# An antibody Fv against a Synechococcus phycobilisome polypeptide

The binder covers a mostly helical surface of a phycobilisome polypeptide from an unclassified Synechococcus. The site includes the N-terminal helix, a proline-containing loop and neighbouring helices that mix charged and aromatic side chains. Every structure and binding outcome here is predicted, not measured.

Target: MQSKEIQKLCEQAQVCGLQHNHHIPEELRKRINIADTSKQQLCPDDVNQICRWSGTDPSAIAALQEAAEHLVNQTKTQLIKNHPELILPGGGLHPEQRAEACWRDCWNFLRVCIYAVASSCPHCTDDEGMKAVRALYAFMAVPMHGMNLALETLEELCKTRLDATSNRKEAECAQQAFQHMREQLNQTSMNSC

Starting Fv: VH: EVQLLESGGGLVQPGGSLRLSCAASGFTIFNVPMNWVRQAPGKGLEWVSSIASFGDTTYYADSVKGRFTISRDNSKNTLYLQMNSLRAEDTAVYYCAGEPTFSFADVWGQGTTVTVSS VL: DIQMTQSPSSLSASVGDRVTITCRSSQRVEGYYNWYQQKPGKAPKLLIFVAFVLQSGVPSRFRGSGSETDFTLTISGLQPEDSATYYCQQDLTSPLTFGGGTKVEIK

Numbering is sequential along each chain. Binder residues are labelled heavy or light, and unlabelled residues belong to the target. Each variant is compared with the parent, the best design so far.

## Variant 1

Light Tyr32→Ser shortens a CDR-L1 residue resting on Pro95 and Gln97. Light Leu54→Arg changes a CDR-L2 residue whose backbone hydrogen-bonds to Ser3.

Predicted affinity is far lower, and the model cannot place the binder reliably. Losing the aromatic cover over Pro95 is a plausible cause, though the added charge could also contribute.

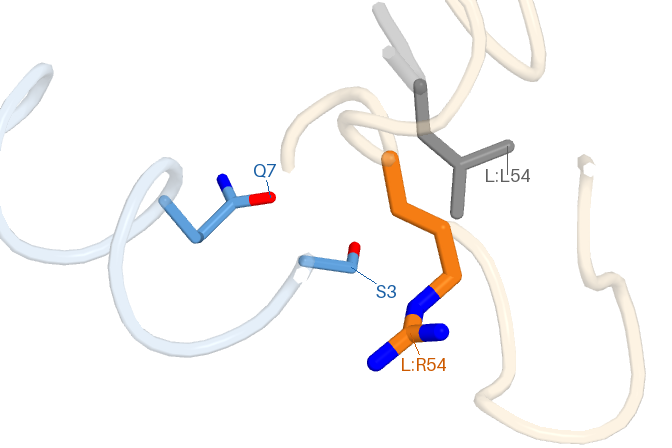
Light Leu54→Arg near Ser3 and Gln7, with the old side chain gray, the new one orange and target residues blue. Here and below, any dashes link polar atoms that lie close in one sampled model; the text goes by what most predictions agree on, which may be fewer bonds.

## Variant 2

The mutations are heavy Ser53→Gly, heavy Thr101→Phe, heavy Phe102→His and light Asp91→Ser. Heavy Ser53 hydrogen-bonds to Lys76 and Glu100, and heavy Phe102 packs against Cys10 and Met140. The other two graze Gln97, with heavy Thr101 also near Arg104.

This variant ranks far lower. The glycine keeps only a backbone bond to Glu100, while the histidine leaves the sulfur-containing pair and merely brushes Arg104. Both losses probably matter, and the other new side chains add little.

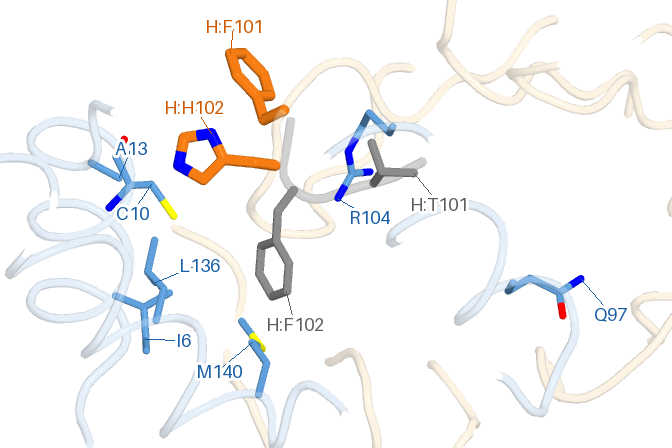
Heavy Phe102→His and Thr101→Phe with Cys10, Arg104 and Met140.

## Variant 3

Light Glu30→His and light Asp91→Tyr replace acids at the fringes of Pro95 and Gln97, respectively. Light Tyr32→Glu replaces the ring lying across both.

The result is a far lower rank, with no dependable model of the complex. As in variant 1, light Tyr32 is gone, which suggests that the proline needs a broad partner, although neither variant isolates that mutation.

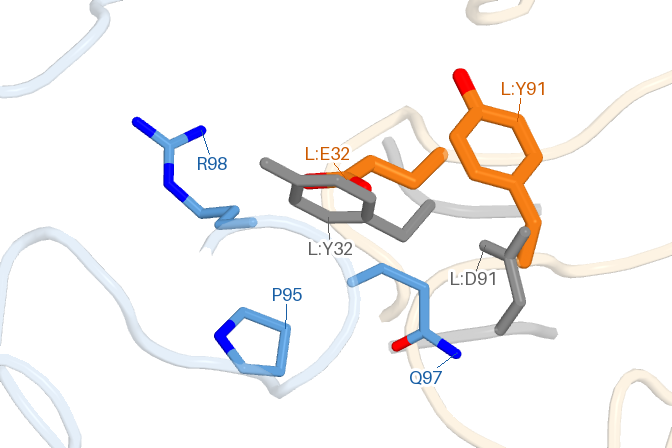
Light Tyr32→Glu and Asp91→Tyr beside Pro95, Gln97 and Arg98.

## Variant 4

Light Gly31→Lys adds a side chain where CDR-L1 has no lasting contact. Light Leu92→Ala trims a CDR-L3 residue packed against Pro95.

Predicted affinity is higher, and this becomes the parent. The lysine lies against Phe139. The alanine still meets Pro95 and now pairs its backbone with those of Glu96 and Gln97, perhaps because a smaller side chain lets the loop approach. Either mutation could account for the gain.

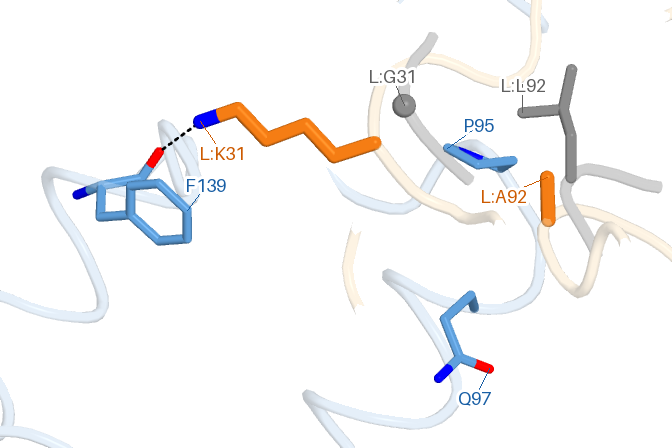
Light Leu92→Ala and Gly31→Lys with Pro95, Gln97 and Phe139.

## Variant 5

Heavy Phe54→Tyr adds a hydroxyl to the ring contacting Val72, Asn73, Trp103 and Trp107. Heavy Phe102→Tyr does the same against Cys10, Leu136, Phe139 and Met140. Light Val53→Gln replaces the partner of Ile6.

Against the new parent, it ranks far lower. Heavy Tyr54 hydrogen-bonds to Asn73, but heavy Tyr102 moves to Arg104 and light Gln53 to Phe139. A salt bridge between light Glu30 and Arg98 also disappears. Polar groups seem poorly suited to the vacated hydrophobic patch.

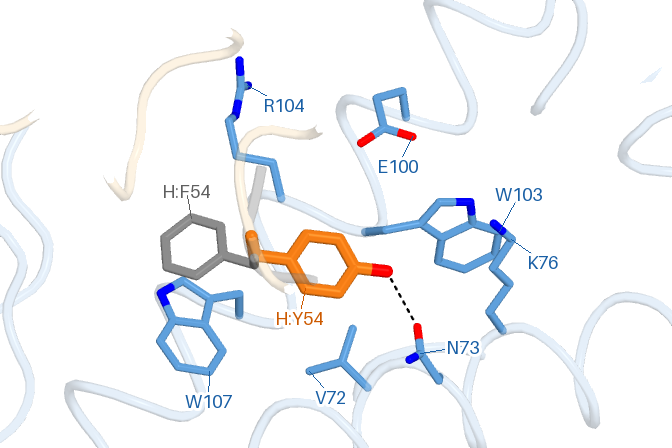
Heavy Phe54→Tyr among Val72, Asn73, Trp103 and Trp107, with the old binder laid onto the new pose.

## Variant 6

Heavy Thr101→Val and heavy Ser103→Arg alter CDR-H3 residues with little or no contact. Light Phe52→Tyr changes a ring touching Gln2, Ser3, Ile6 and Phe139, and light Ala92→Val enlarges the residue against Pro95.

No convincing complex emerges, and predicted affinity is far lower. The branched valine might disturb the backbone pairing, or the new arginine might repel Arg104, but there are no contacts to check this against.

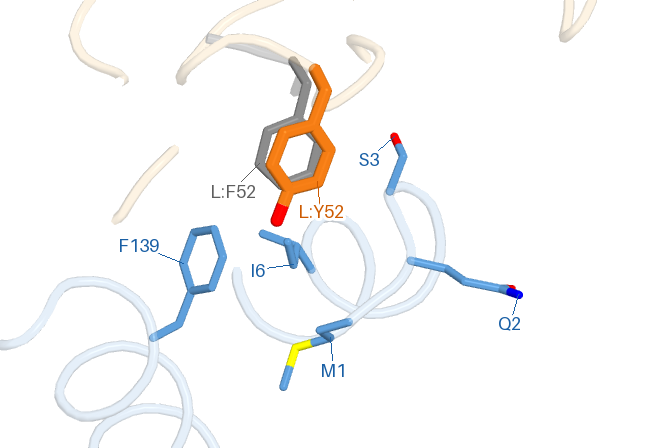
Light Phe52→Tyr near Gln2, Ser3, Ile6 and Phe139.

## Variant 7

This variant combines heavy Gly26→Glu, at the edge of Gln40, with heavy Phe30→Leu, which sits against Glu69. It also carries heavy Pro100→Ala, whose backbone bonds to Gln97 in the parent, and light Val53→Ser, over Ile6.

It ranks far below the parent. The leucine keeps Glu69 and reaches Trp107, but the glutamate and alanine hold no stable contact, and the serine only skims Ile6. Lost hydrophobic packing and a more flexible CDR-H3 are both possible causes.

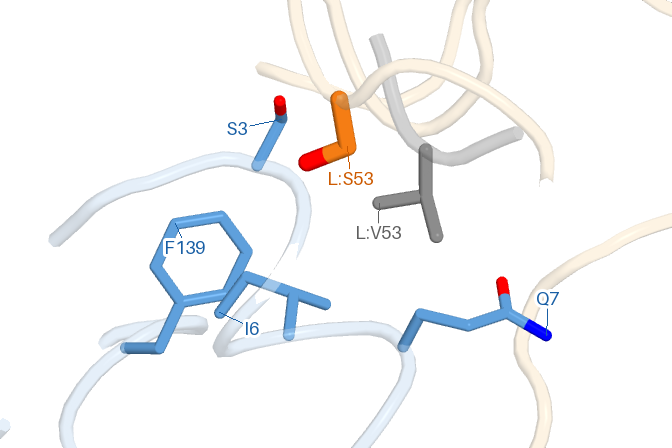
Light Val53→Ser beside Ser3, Ile6 and Phe139.

## Variant 8

Heavy Ser53→Ile replaces the small residue bonded to Lys76 and Glu100. Heavy Thr101→Gln lengthens one that grazes Gln97 and Arg104, and light Val53→Tyr puts a ring where valine meets Ile6.

Predicted affinity is far lower, with the binder's position left uncertain. Isoleucine cannot supply the serine's hydroxyl to Glu100, and any of these larger side chains could crowd the interface.

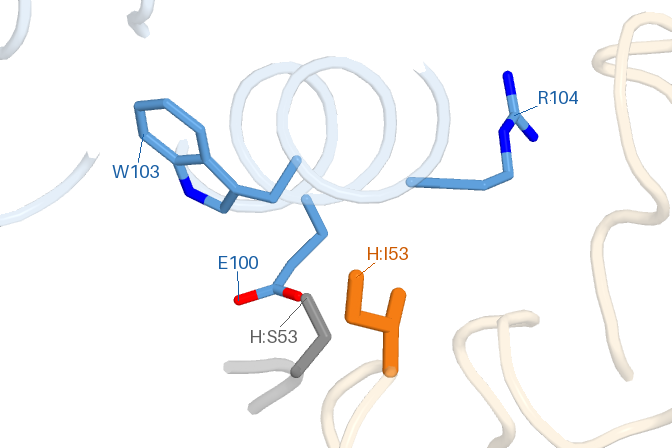
Heavy Ser53→Ile near Glu100, Trp103 and Arg104.

## Variant 9

Heavy Pro33→Leu changes a residue packed on Glu100, and heavy Phe54→Leu removes the ring from the Val72 and tryptophan patch. Light Thr93→Leu sits at the margin of Glu96.

The rank is about the same, so the parent stays. Heavy Leu33 retains Glu100, heavy Leu54 exchanges Trp107 for Lys76, and light Leu93 packs against Pro95 and Glu96. Heavy Asp56 gains a salt bridge to Lys76, while heavy Tyr59 loses its bond to Glu96. These changes may roughly cancel.

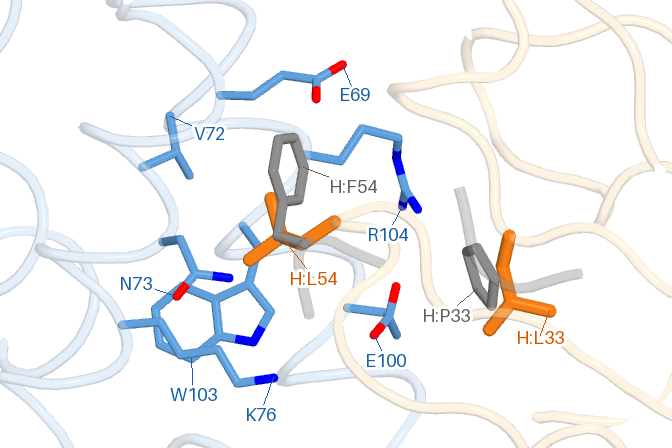
Heavy Phe54→Leu and Pro33→Leu with Val72, Lys76, Glu100 and Trp103.

## Variant 10

Heavy Ala52→Leu enlarges a CDR-H2 residue that scarcely reaches Lys76 and Glu100. Heavy Glu99→Thr removes a charge near Gln97, and light Val53→Leu extends the side chain on Ile6.

The variant ranks higher and takes over as parent. Heavy Leu52 packs along Glu96 and Glu100, light Leu53 covers Ser3 as well as Ile6, and the threonine remains peripheral. The leucines probably fill spare space, and removing an acid may also help beside this acidic stretch.

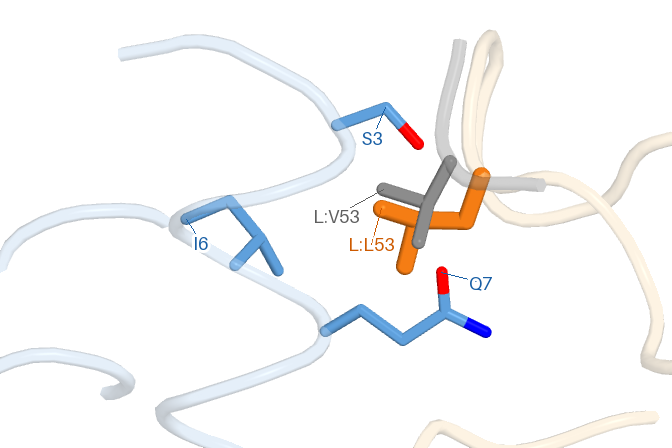
Light Val53→Leu with Ser3, Ile6 and Gln7.

## Variant 11

Heavy Thr28→Gln and heavy Thr57→Asp change residues with no consistent contact. Heavy Asn31→Thr lies against Trp107. Light Phe52→Ile replaces a residue that packs on Ser3 and Phe139 and bonds to Ser3 through its backbone.

Predicted affinity is higher again, and all four mutations pass into the parent. Heavy Asp57 forms a salt bridge with Lys76, the likeliest contributor, though it is not tested alone. The threonine keeps Trp107, the glutamine brushes it, and the isoleucine holds Phe139 while releasing Ser3.

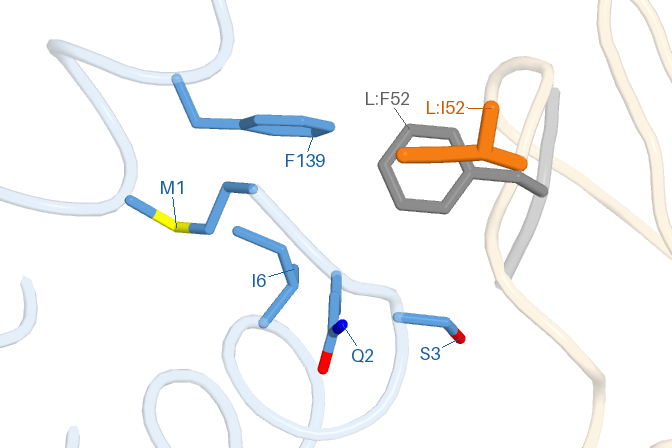
Light Phe52→Ile near Ser3, Ile6 and Phe139.

## Variant 12

Heavy Phe30→Ile replaces a ring spanning Glu69 and Trp107. Heavy Thr31→Gln also faces Trp107, and heavy Thr99→Asn is just within reach of Gln97.

This combination ranks lower. The glutamine and asparagine hydrogen-bond to Trp107 and Gln97, respectively, but the isoleucine loses Trp107. Bonds from heavy Phe54 to Lys76 and from heavy Asn74 to Glu69 also go. The new polar contacts apparently do not repay these losses.

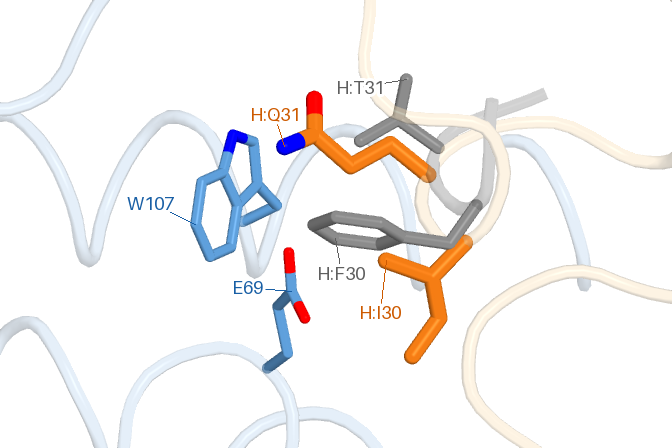
Heavy Thr31→Gln and Phe30→Ile with Glu69 and Trp107.

## Variant 13

Heavy Thr99→Asp places an acid by Gln97. Heavy Phe102→Leu replaces the ring lying on Cys10, Phe139 and Met140.

Predicted affinity is essentially unchanged, and the parent is kept. The aspartate hydrogen-bonds to Gln97. The leucine moves to Gln97, Glu100, Ala101 and Arg104, and heavy Phe104 takes over Cys10. This repacking of CDR-H3 may compensate for the missing ring.

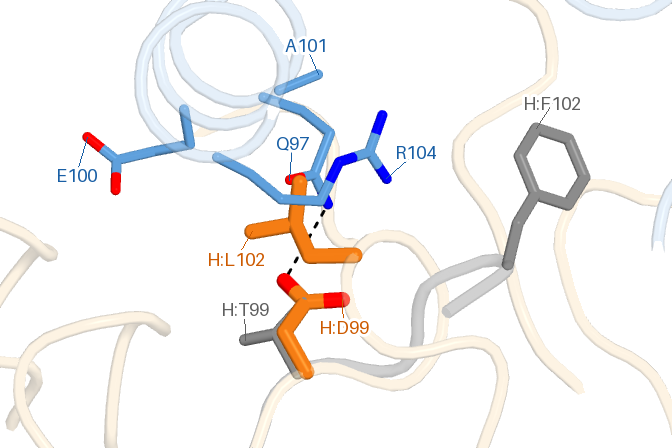
Heavy Phe102→Leu and Thr99→Asp with Gln97, Glu100, Ala101 and Arg104, with the old binder laid onto the new pose.

## Variant 14

Heavy Phe54→Tyr modifies the ring against Glu69, Val72, Trp103 and Trp107. Light Asp91→Leu replaces an acid only lightly touching Gln97.

The variant ranks far lower, which the mutated residues' contacts do not explain: the tyrosine keeps its partners and adds Asn73, and the leucine stays marginal. Nearby, light Ala92 loses its backbone bond to Gln97, and light Tyr32 switches from packing on Arg98 to hydrogen bonding. Light Asp91 may therefore help shape these loops.

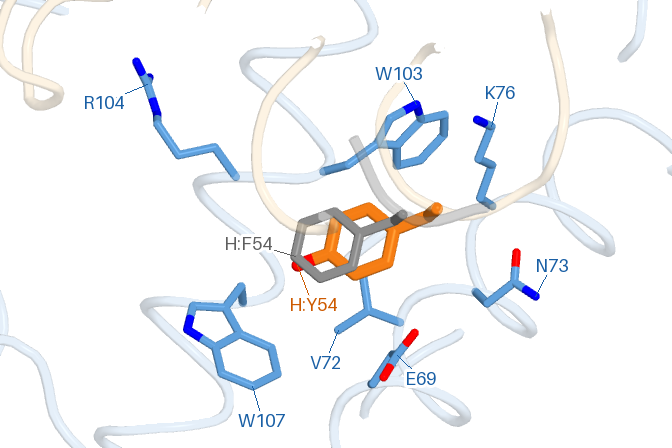
Heavy Phe54→Tyr among Glu69, Val72, Asn73, Trp103 and Trp107.

## Variant 15

Heavy Asp57→Tyr changes the salt-bridge partner of Lys76, and heavy Thr101→Tyr enlarges the residue on Arg104. Light Leu54→Glu and light Ser94→Asp put acids at positions hydrogen-bonded to Gln7 and Glu96, respectively.

Predicted affinity is far lower. The salt bridge is gone, and light Asp94 puts negative charge next to Glu96. Heavy Tyr101 shifts to Lys39 and Asn108, light Glu54 bonds to Ser3, and heavy Phe102 loses Cys10. Poorer charge matching and a displaced CDR-H3 probably both contribute.

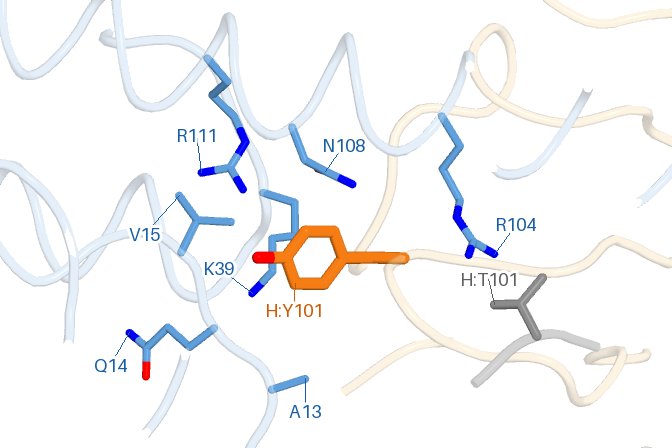
Heavy Thr101→Tyr with Lys39, Arg104 and Asn108, with the old binder laid onto the new pose.

## Variant 16

Heavy Phe54→Tyr, again on the patch of Glu69, Val72 and the tryptophans, is paired with heavy Ser103→Phe, where the serine hardly touches Arg104.

It ranks lower than the parent. Heavy Phe103 packs against Ala13, Arg104 and Leu136, but heavy Thr101 loses Arg104, and the tyrosine trades Glu69 for Asn73. Every variant with this tyrosine ranks lower, so its hydroxyl may be costly to accommodate, although it never appears alone.

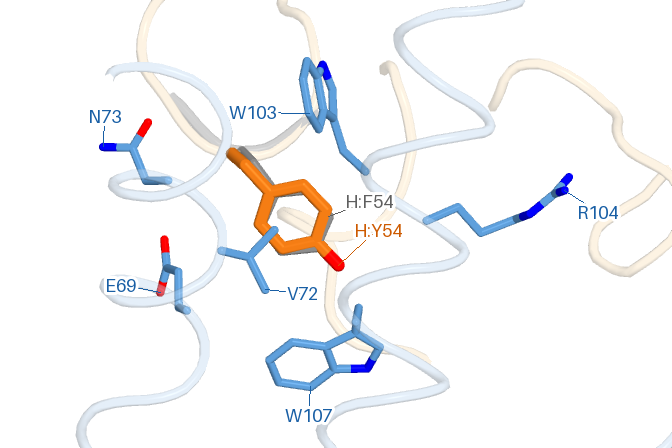
Heavy Phe54→Tyr with Glu69, Val72, Asn73, Trp103 and Trp107.

## What the target wants from a binder

The best design is variant 11, which also carries the mutations of variants 4 and 10. Its predicted affinity is far higher than that of the starting Fv, and its interface is modelled with confidence.

Final Fv: VH: EVQLLESGGGLVQPGGSLRLSCAASGFQIFTVPMNWVRQAPGKGLEWVSSILSFGDDTYYADSVKGRFTISRDNSKNTLYLQMNSLRAEDTAVYYCAGTPTFSFADVWGQGTTVTVSS VL: DIQMTQSPSSLSASVGDRVTITCRSSQRVEKYYNWYQQKPGKAPKLLIFVAILLQSGVPSRFRGSGSETDFTLTISGLQPEDSATYYCQQDATSPLTFGGGTKVEIK

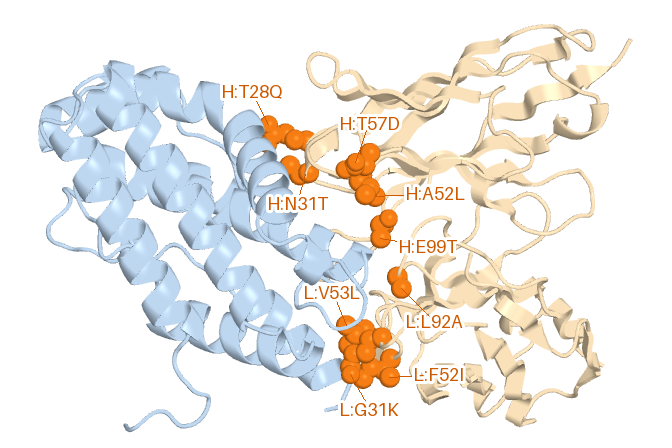
The final complex, with the target pale blue, the binder pale orange and side chains that differ from the start as orange spheres.

The predictions favor nonpolar side chains on the hydrophobic patches. Heavy Phe54 covers Val72, Trp103 and Trp107, with heavy Phe30 alongside, and heavy Phe102 covers Cys10, Phe139 and Met140. Leucine appears tolerable at heavy 54 and 102. Aliphatic residues at light 52 and 53 suit Phe139 and Ile6, and light Lys31 adds packing on Phe139 and Met140.

From Pro95 to Glu100, they favor a close fit: a ring at light 32, a small residue at light 92 for backbone pairing, and leucine at heavy 52. Hydroxyls at heavy 53, heavy 59 and light 94 meet the glutamates, while acids at heavy 57 and light 30 pair with Lys76 and Arg98.

Since mutations always come in groups, the cautions are inferences. The predictions argue against polar groups at heavy 54, heavy 102 and light 53, an acid beside Glu96, and replacing heavy Ser53 or light Tyr32. Heavy Thr101 and light Asp91 also look best left alone: their contacts are modest, yet every variant that changes either ranks far lower.